A binder for this site on the plasmid maintenance system killer protein from Chloroflexota had to solve a mixed chemical problem. The largely helical surface placed arginines, acidic groups and exposed hydrophobic side chains close together, so burying the greasy parts risked stranding a charge.

Target sequence: MDVAFRSRRLQQRYERSAEATRSWGPDVGRRYIQRVESLFGADRIQDLYQVRAFDLHPLTGDRAGQYAMRLTGQMRLILTIDGDRNVTVEEVTDYHA

Starting minibinder, 92 residues: MSESEEAKTAREAVWIRILKHQVSYLENMKKPPDKSDIASFAFVISAGQNAVFENPNSKELKEIFERFKELLKQKLDKDELEEVERILEEMQ

Modelled complex:
């Protein structure tokens, strides 16, 4: 898929594993990189929906138009999706935040 | 022409980075991969093969992709490899 990043910091955290580790620790950092690589690797958004471990789902309320994907039990990757092949990495956030 | 070559070089560089990350993970893997790891391997196989096909002159890309596939066979057990194959077939 076509992958964009909301900010340069999100892109740097993907491109440099030490930046992801510094930002979120080694476990969340590794998961972030893996999810982004899965976004690059998937042909269409439907492929990502088939992976139950990702738990990709639309958000509601103040986050309507955004989607969440599981990184860990507590941490989520927030996306926006345009069509079936364009995704923007928006944010990494705590489920309880 | 140079823009086409720059775009091709940028796309090649992205896929070399992806495959290097995957190879490094497999080389340092201490625990069995979980289902999200298996799905990631399948997606990278599918799109990685397309990237190699679209960049036939890239020896580095071809070599890192072959190394990635070799490491999957070495590090994953039979059930894990079958799950990768199942996901690849579902993407068809």
């Amino acid at each position: 898929m076509d992958v964009a990043f909301r900010s340069r910091r999100l892109q740097q955290r993907y491109e440099r594993s030490a930046e992801a580790t510094r930002s979120w620790g080694p476990d969340v950092g590794r998961r972030y990189i893996q999810r982004v690589e899965s976004l690059f690797g998937a042909d269409r958004i439907q492929d990502l929906y088939q992976v139950r471990a990702f738990d990709l789902h639309p958000l509601t309320g103040d986050r309507a138009g955004q989607y969440a994907m599981r990184l860990t039990g507590q941490m989520r990757l927030i996306l926006t999706i345009d069509g079936d092949r364009n995704v923007t990495v928006e944010e990494v956030t705590d489920y309880h935040a | 022409m140079s823009e086409s070559e720059e775009a091709k070089t940028a796309r090649e560089a992205v896929w070399i980075r992806i495959l290097k990350h995957q190879v490094s993970y497999l080389e340092n893997m201490k625990k069995p991969p979980d289902k999200s790891d298996i799905a990631s391997f399948a997606f990278v196989i599918s799109a990685g093969q397309n990237a190699v096909f679209e960049n036939p002159n890239s020896k580095e890309l071809k070599e890192i992709f072959e190394r990635f596939k070799e490491l999957l066979k070495q590090k994953l057990d039979k059930d894990e490899l079958e799950e990768v194959e199942r996901i690849l077939e579902e993407m068809q």

Structures and outcomes here all came from computation, and no change in binding was measured.

In the starting model, the binder's first helix laid V14, W15 and I18 against target F40, while its H21 and Q22 hydrogen-bonded to target E37. Binder D34, in a loop, and S36 and D37, on the second helix, met the target's R30, R31 and R35. Farther along, binder F43 rested among target residues including L48, V51 and F54.

The first mutant, R17Y with A39M and S40T, came out far behind the starting design in the prediction. Binder R17 had lain against target Y14 and E15, A39 against target V51, and S40 against target Q34. All the replacements added bulk or branching, so crowding was plausible, but no reliable pose emerged to test that.

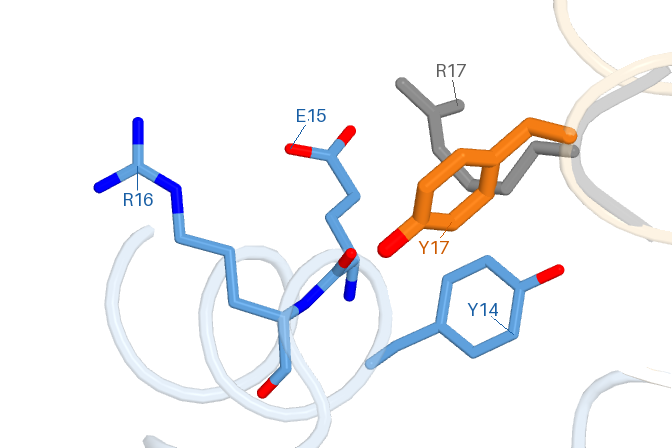
R17Y, overlaid on the earlier pose near target Y14, E15 and R16, with the old side chain gray, the new one orange and target residues blue. Dashes in these pictures mark polar contacts in a single prediction; some don't hold up in repeat predictions, and the text doesn't count them.

D34S with S36I was predicted to leave binding about the same. Binder S34 replaced a salt bridge to target R31 with a hydrogen bond, while I36 gave up hydrogen bonds to target R31 and R35 and leaned on target R70. New contacts elsewhere may have compensated. The starting design stayed.

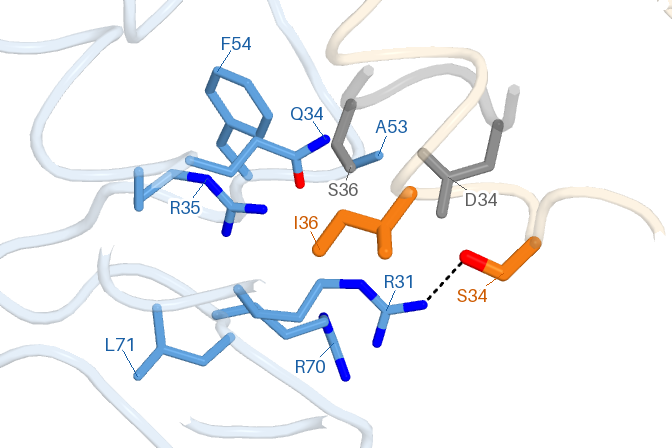
S36I and D34S near target R31, R35 and R70.

Combining I18Q, D34M and D37R was predicted to weaken binding severely. There was no trustworthy pose, but binder I18 had covered target E37 and F40, and the binder's aspartates had paired with target R31 and R30. Losing both acids and bringing a positive charge to those arginines probably hurt, as might making position 18 polar.

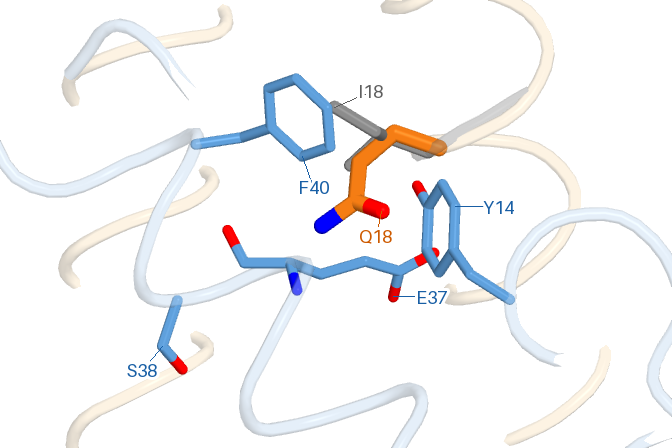
I18Q, overlaid on the earlier pose near target E37 and F40.

The mutant carrying D34Y and A47D was expected to be a much weaker binder, and could not be placed with confidence. Tyrosine removed the binder's salt bridge to target R31, although serine there had been tolerated. Its bulk was one suspect; another was the new charge where binder A47 had touched target G41.

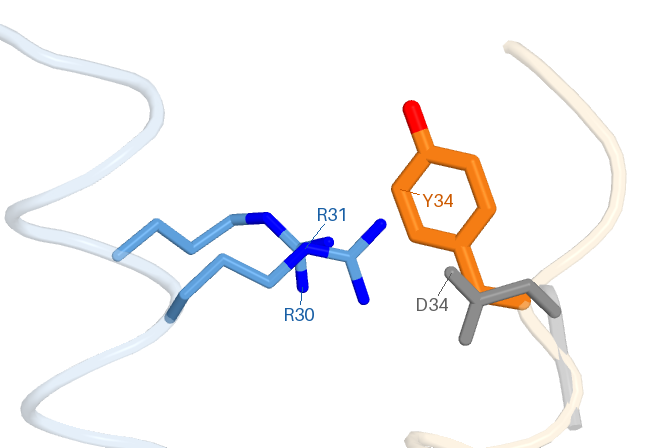
D34Y, overlaid on the earlier pose near target R30 and R31.

I18W, D37Q and S40N together fell far behind in the prediction. Without a dependable pose, the causes could only be inferred. Tryptophan may have overfilled binder I18's place against target E37 and F40, glutamine could not keep the salt bridge to target R30, and asparagine needed more room beside target Q34.

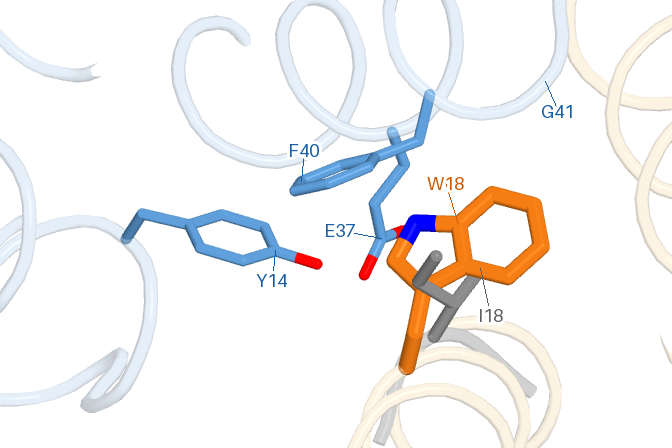
I18W, overlaid on the earlier pose near target E37, F40 and G41.

Y25F, S46N and A47V came out level with the starting design in the prediction and were not kept. Binder F25 lay on target R30 as the tyrosine had, suggesting that the hydroxyl was dispensable. Binder N46 only grazed target Q50, and V47 touched target D47 where alanine had touched G41.

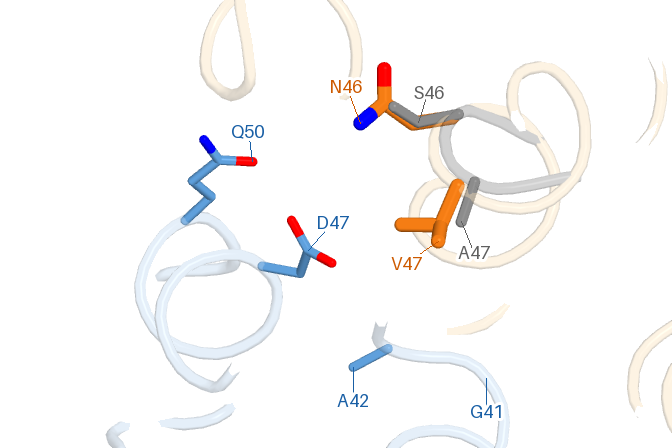
A47V and S46N near target G41, D47 and Q50, with the old binder overlaid on the new pose.

Pairing Q22F with Y25F was predicted to strengthen binding. Binder F22 traded glutamine's hydrogen bond to target E37 for packing against target Q34 and E37, while F25 stayed on target R30. Binder H21 lost its hydrogen bond to target E37, but binder R17, D34 and S40 gained polar contacts with target Y14, R30 and Q34, respectively. Since Y25F had already appeared in a neutral mutant, the larger nonpolar surface at position 22 was the likelier cause, though it was not isolated. Both changes were carried forward in what became the best design so far.

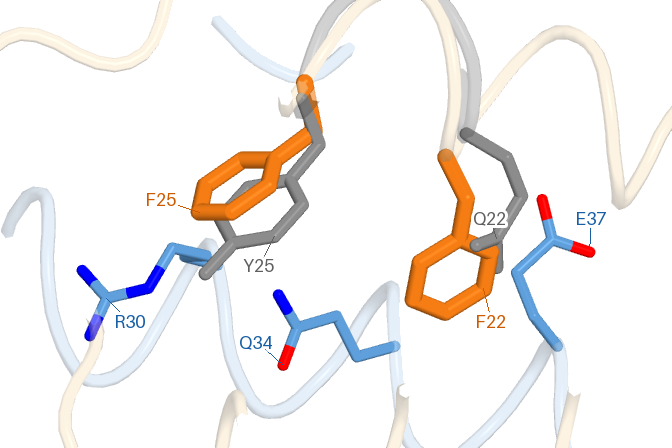
Q22F and Y25F against target R30, Q34 and E37.

On that background, W15M, F25R and S40Q were predicted to diminish binding sharply, and no credible pose was found. The binder lost the rings that had covered target G41 and R30, and arginine at position 25 would have faced a like charge. Glutamine may also have been too long for serine's place against target Q34.

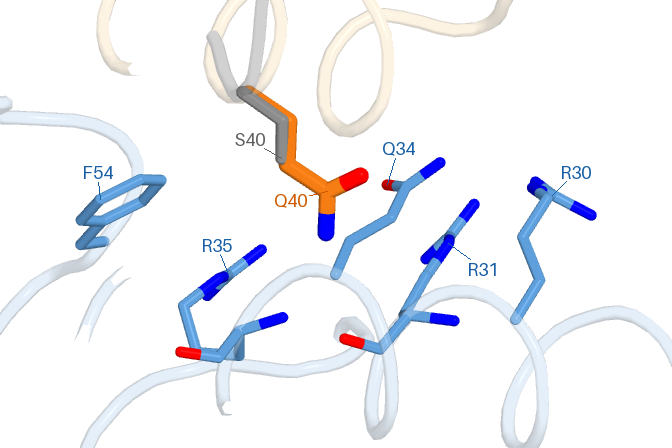
S40Q, overlaid on the earlier pose near target R31, Q34 and R35.

With I18M, F22Y and D34E, the design was expected to be a far weaker binder. These conservative changes altered binder side chains facing target F40, E37 and Q34 and the arginines R30 and R31. Shape or reach may have mattered, but with no reliable pose the contacts could not explain so large a loss.

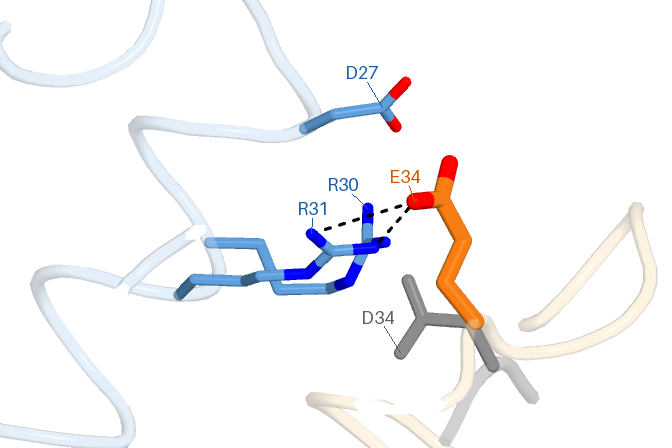
D34E near target D27, R30 and R31.

F22M, S36Q and Q49A made no appreciable difference to predicted binding and were set aside. Binder M22 only brushed target Q34 and E37, whereas Q36 kept the hydrogen bond to target R35 and reached the backbone of target A53. A gain may have offset a loss. Binder position 49 had no lasting contact either way.

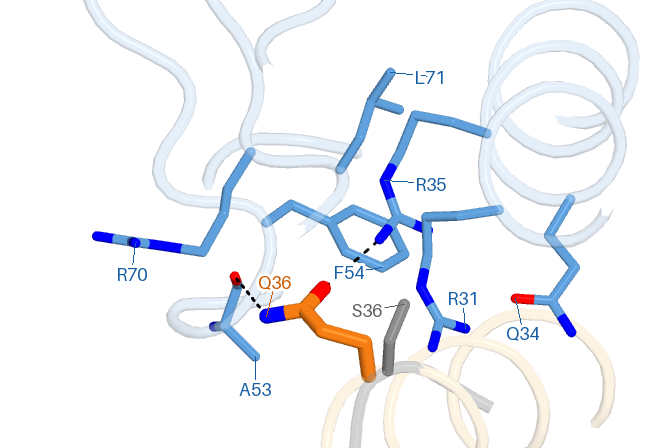
S36Q near target R31, R35 and A53.

V14T, H21R and F22Y were predicted to boost binding. Binder H21 had simply rested on target I33 and E37. Arginine kept the I33 contact, formed a salt bridge with target E37, and hydrogen-bonded to target S17 and the backbone of target Y14. Its length and charge seemed well suited to this acid and its polar neighbours, although the changes were not separated. Binder T14 still touched target F40, and Y22 lay on target Q34, so tyrosine alone was unlikely to explain the earlier loss. All three changes entered the best design so far.

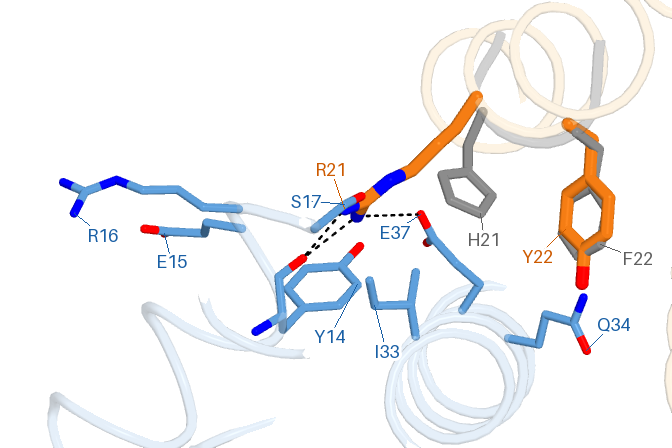
H21R and F22Y near target Y14, S17, I33, Q34 and E37.

Y22F with S36Q and A47V neither gained nor lost ground in the prediction, and was not adopted. Binder F22 regained contact with target E37 and Q36 reached target A53 and R70, but binder S40 lost its hydrogen bonds to target Q34 and R35. Binder V47 barely met the target. Either aromatic ring seemed acceptable at position 22.

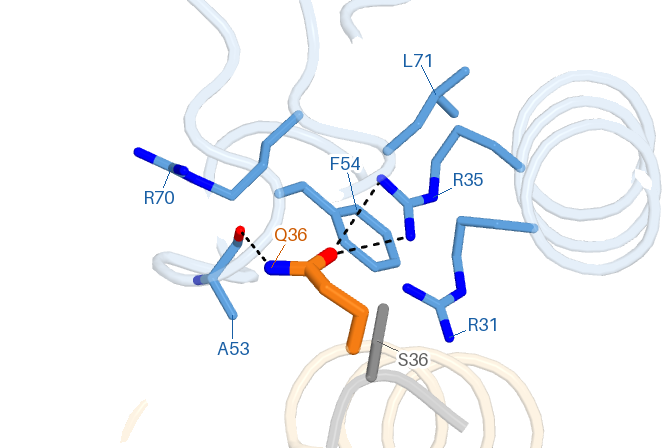
S36Q near target R35, A53 and R70.

Predicted binding was essentially unchanged by L19I with S36Q, so neither was retained. Binder position 19 made no steady contact, which made this a fairly clean test of glutamine at 36. It gained a hydrogen bond to the backbone of target A53 but lost serine's to target R31, apparently an even exchange.

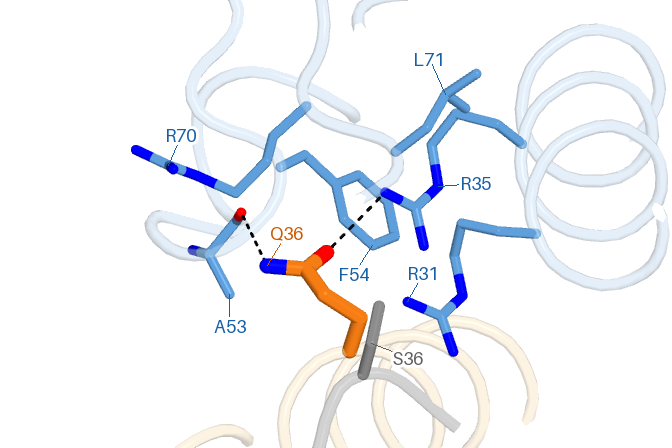
S36Q near target R31, R35, A53 and R70.

S36K with S40P came out behind in the prediction. Both binder serines had hydrogen-bonded to the target, S36 to R31 and R35, and S40 to Q34 and R35. Those bonds disappeared, as did binder D34's salt bridge to target R30. Lysine brought a positive charge close to target R70, and proline may have strained the binder's second helix.

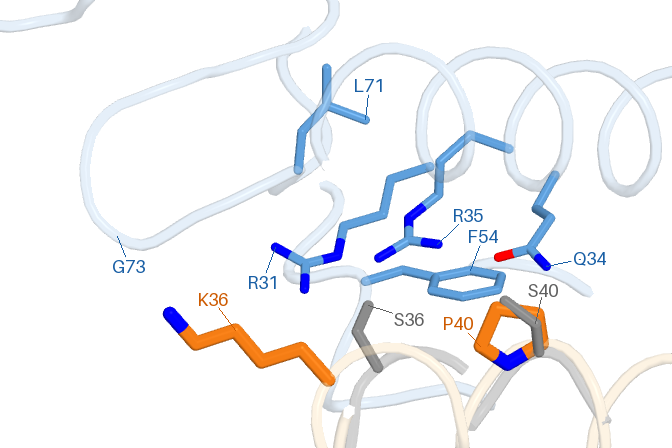
S36K and S40P near target R31, Q34, R35 and F54.

The combination of I18V, R21M and S40D was predicted to weaken binding greatly. The shorter binder V18 no longer reached target F40, and M21 lost arginine's salt bridge to target E37 and its hydrogen bonds to target Y14 and S17. Binder D40 did pair with target R35, but that was evidently not enough to rescue the mutant.

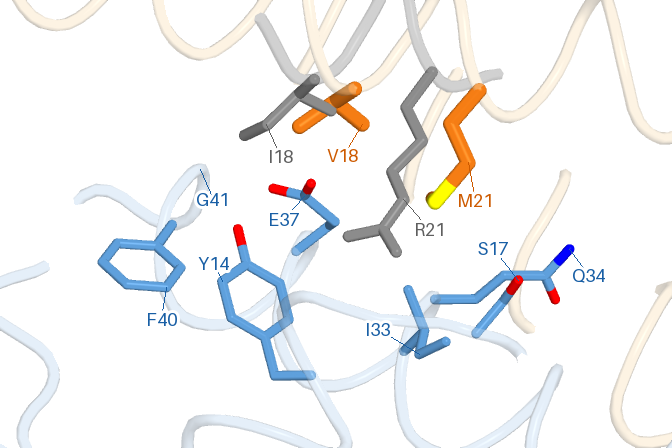
R21M and I18V near target Y14, S17, E37 and F40.

T14V with F43I was expected to give a much weaker binder. Binder F43 had spanned target S38, A42, L48, V51 and F54, whereas isoleucine lost A42, L48 and V51. Binder V14 slipped off target F40, and binder R17 lost its bonds to target Y14 and E37. Because valine had served at position 14 in earlier designs, the missing ring was the more probable cause.

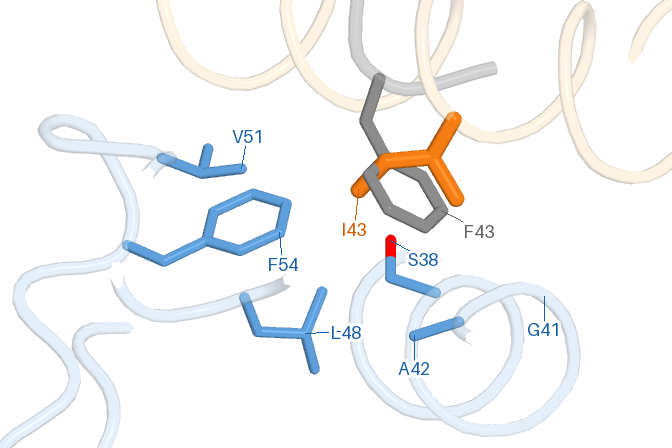
F43I among target S38, A42, L48, V51 and F54.

E12A, K35E and A47V left the prediction about where it was and were not carried forward. Binder positions 12 and 35 had no stable target contact before or after, and V47 only skimmed target G41, A42 and D47. Binder S36 and D37 lost polar contacts with target R31 at no evident cost.

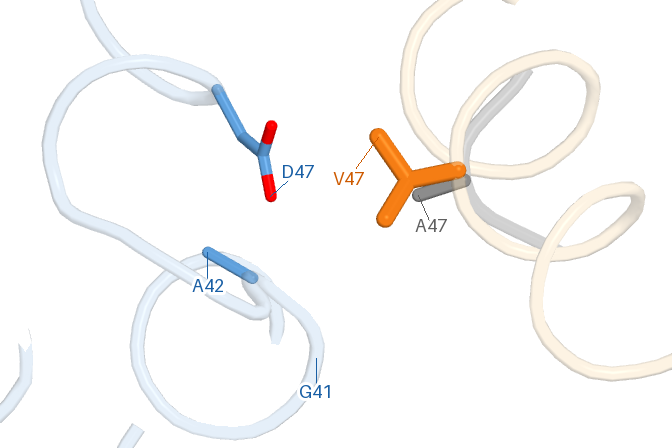
A47V near target G41, A42 and D47.

E12A, S36Q and S40A were predicted to bind about as well as the best design so far, which stayed in place. Binder A12 remained off the interface, and Q36 again reached the backbone of target A53. Binder A40 lost serine's hydrogen bonds to target Q34 and R35 but still touched Q34, suggesting that small size mattered more there than the hydroxyl.

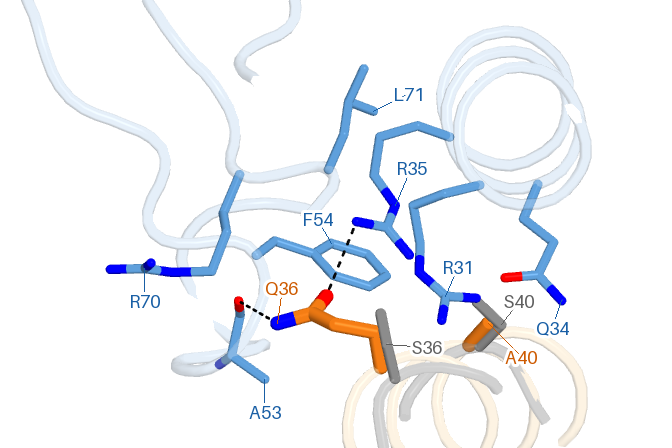
S36Q and S40A near target Q34, R35 and A53.

The best design overall therefore carried V14T, H21R, Q22Y and Y25F. It was predicted to bind more strongly than the start, with a confidently modelled interface.

Final sequence: MSESEEAKTAREATWIRILKRYVSFLENMKKPPDKSDIASFAFVISAGQNAVFENPNSKELKEIFERFKELLKQKLDKDELEEVERILEEMQ

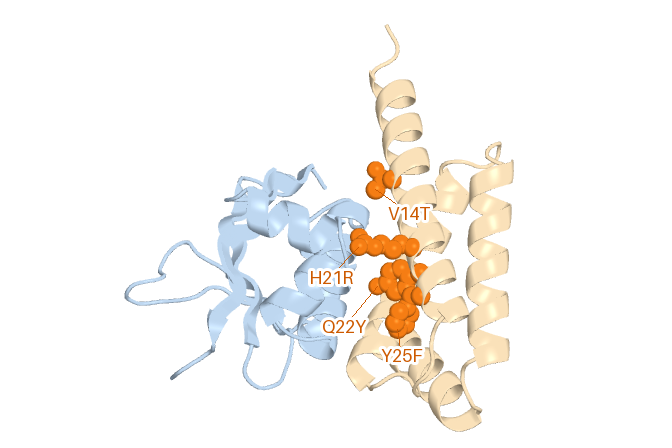
The final complex, with the target pale blue, the binder pale orange and side chains that differ from the start as orange spheres.

The predictions favored a binder with well-fitted hydrophobic anchors: phenylalanine at 43 against target L48, V51 and F54, isoleucine at 18 against target F40, and tryptophan at 15 over target G41. Every mutant that altered one of these fell far behind, though always alongside other changes. The favored design also set aromatic rings at binder positions 22 and 25 against target Q34 and R30, arginines at 17 and 21 around target E37, and aspartates at 34 and 37 facing target R30 and R31, although serine was tolerated at 34.

Binder position 40 fared best as serine or alanine, while 36 accepted serine, glutamine or isoleucine, and peripheral changes offered no predicted gain. The predictions argued against positive charge facing the target's arginines, larger side chains or proline at binder position 40, and any reshaping of the anchors at 18 and 43.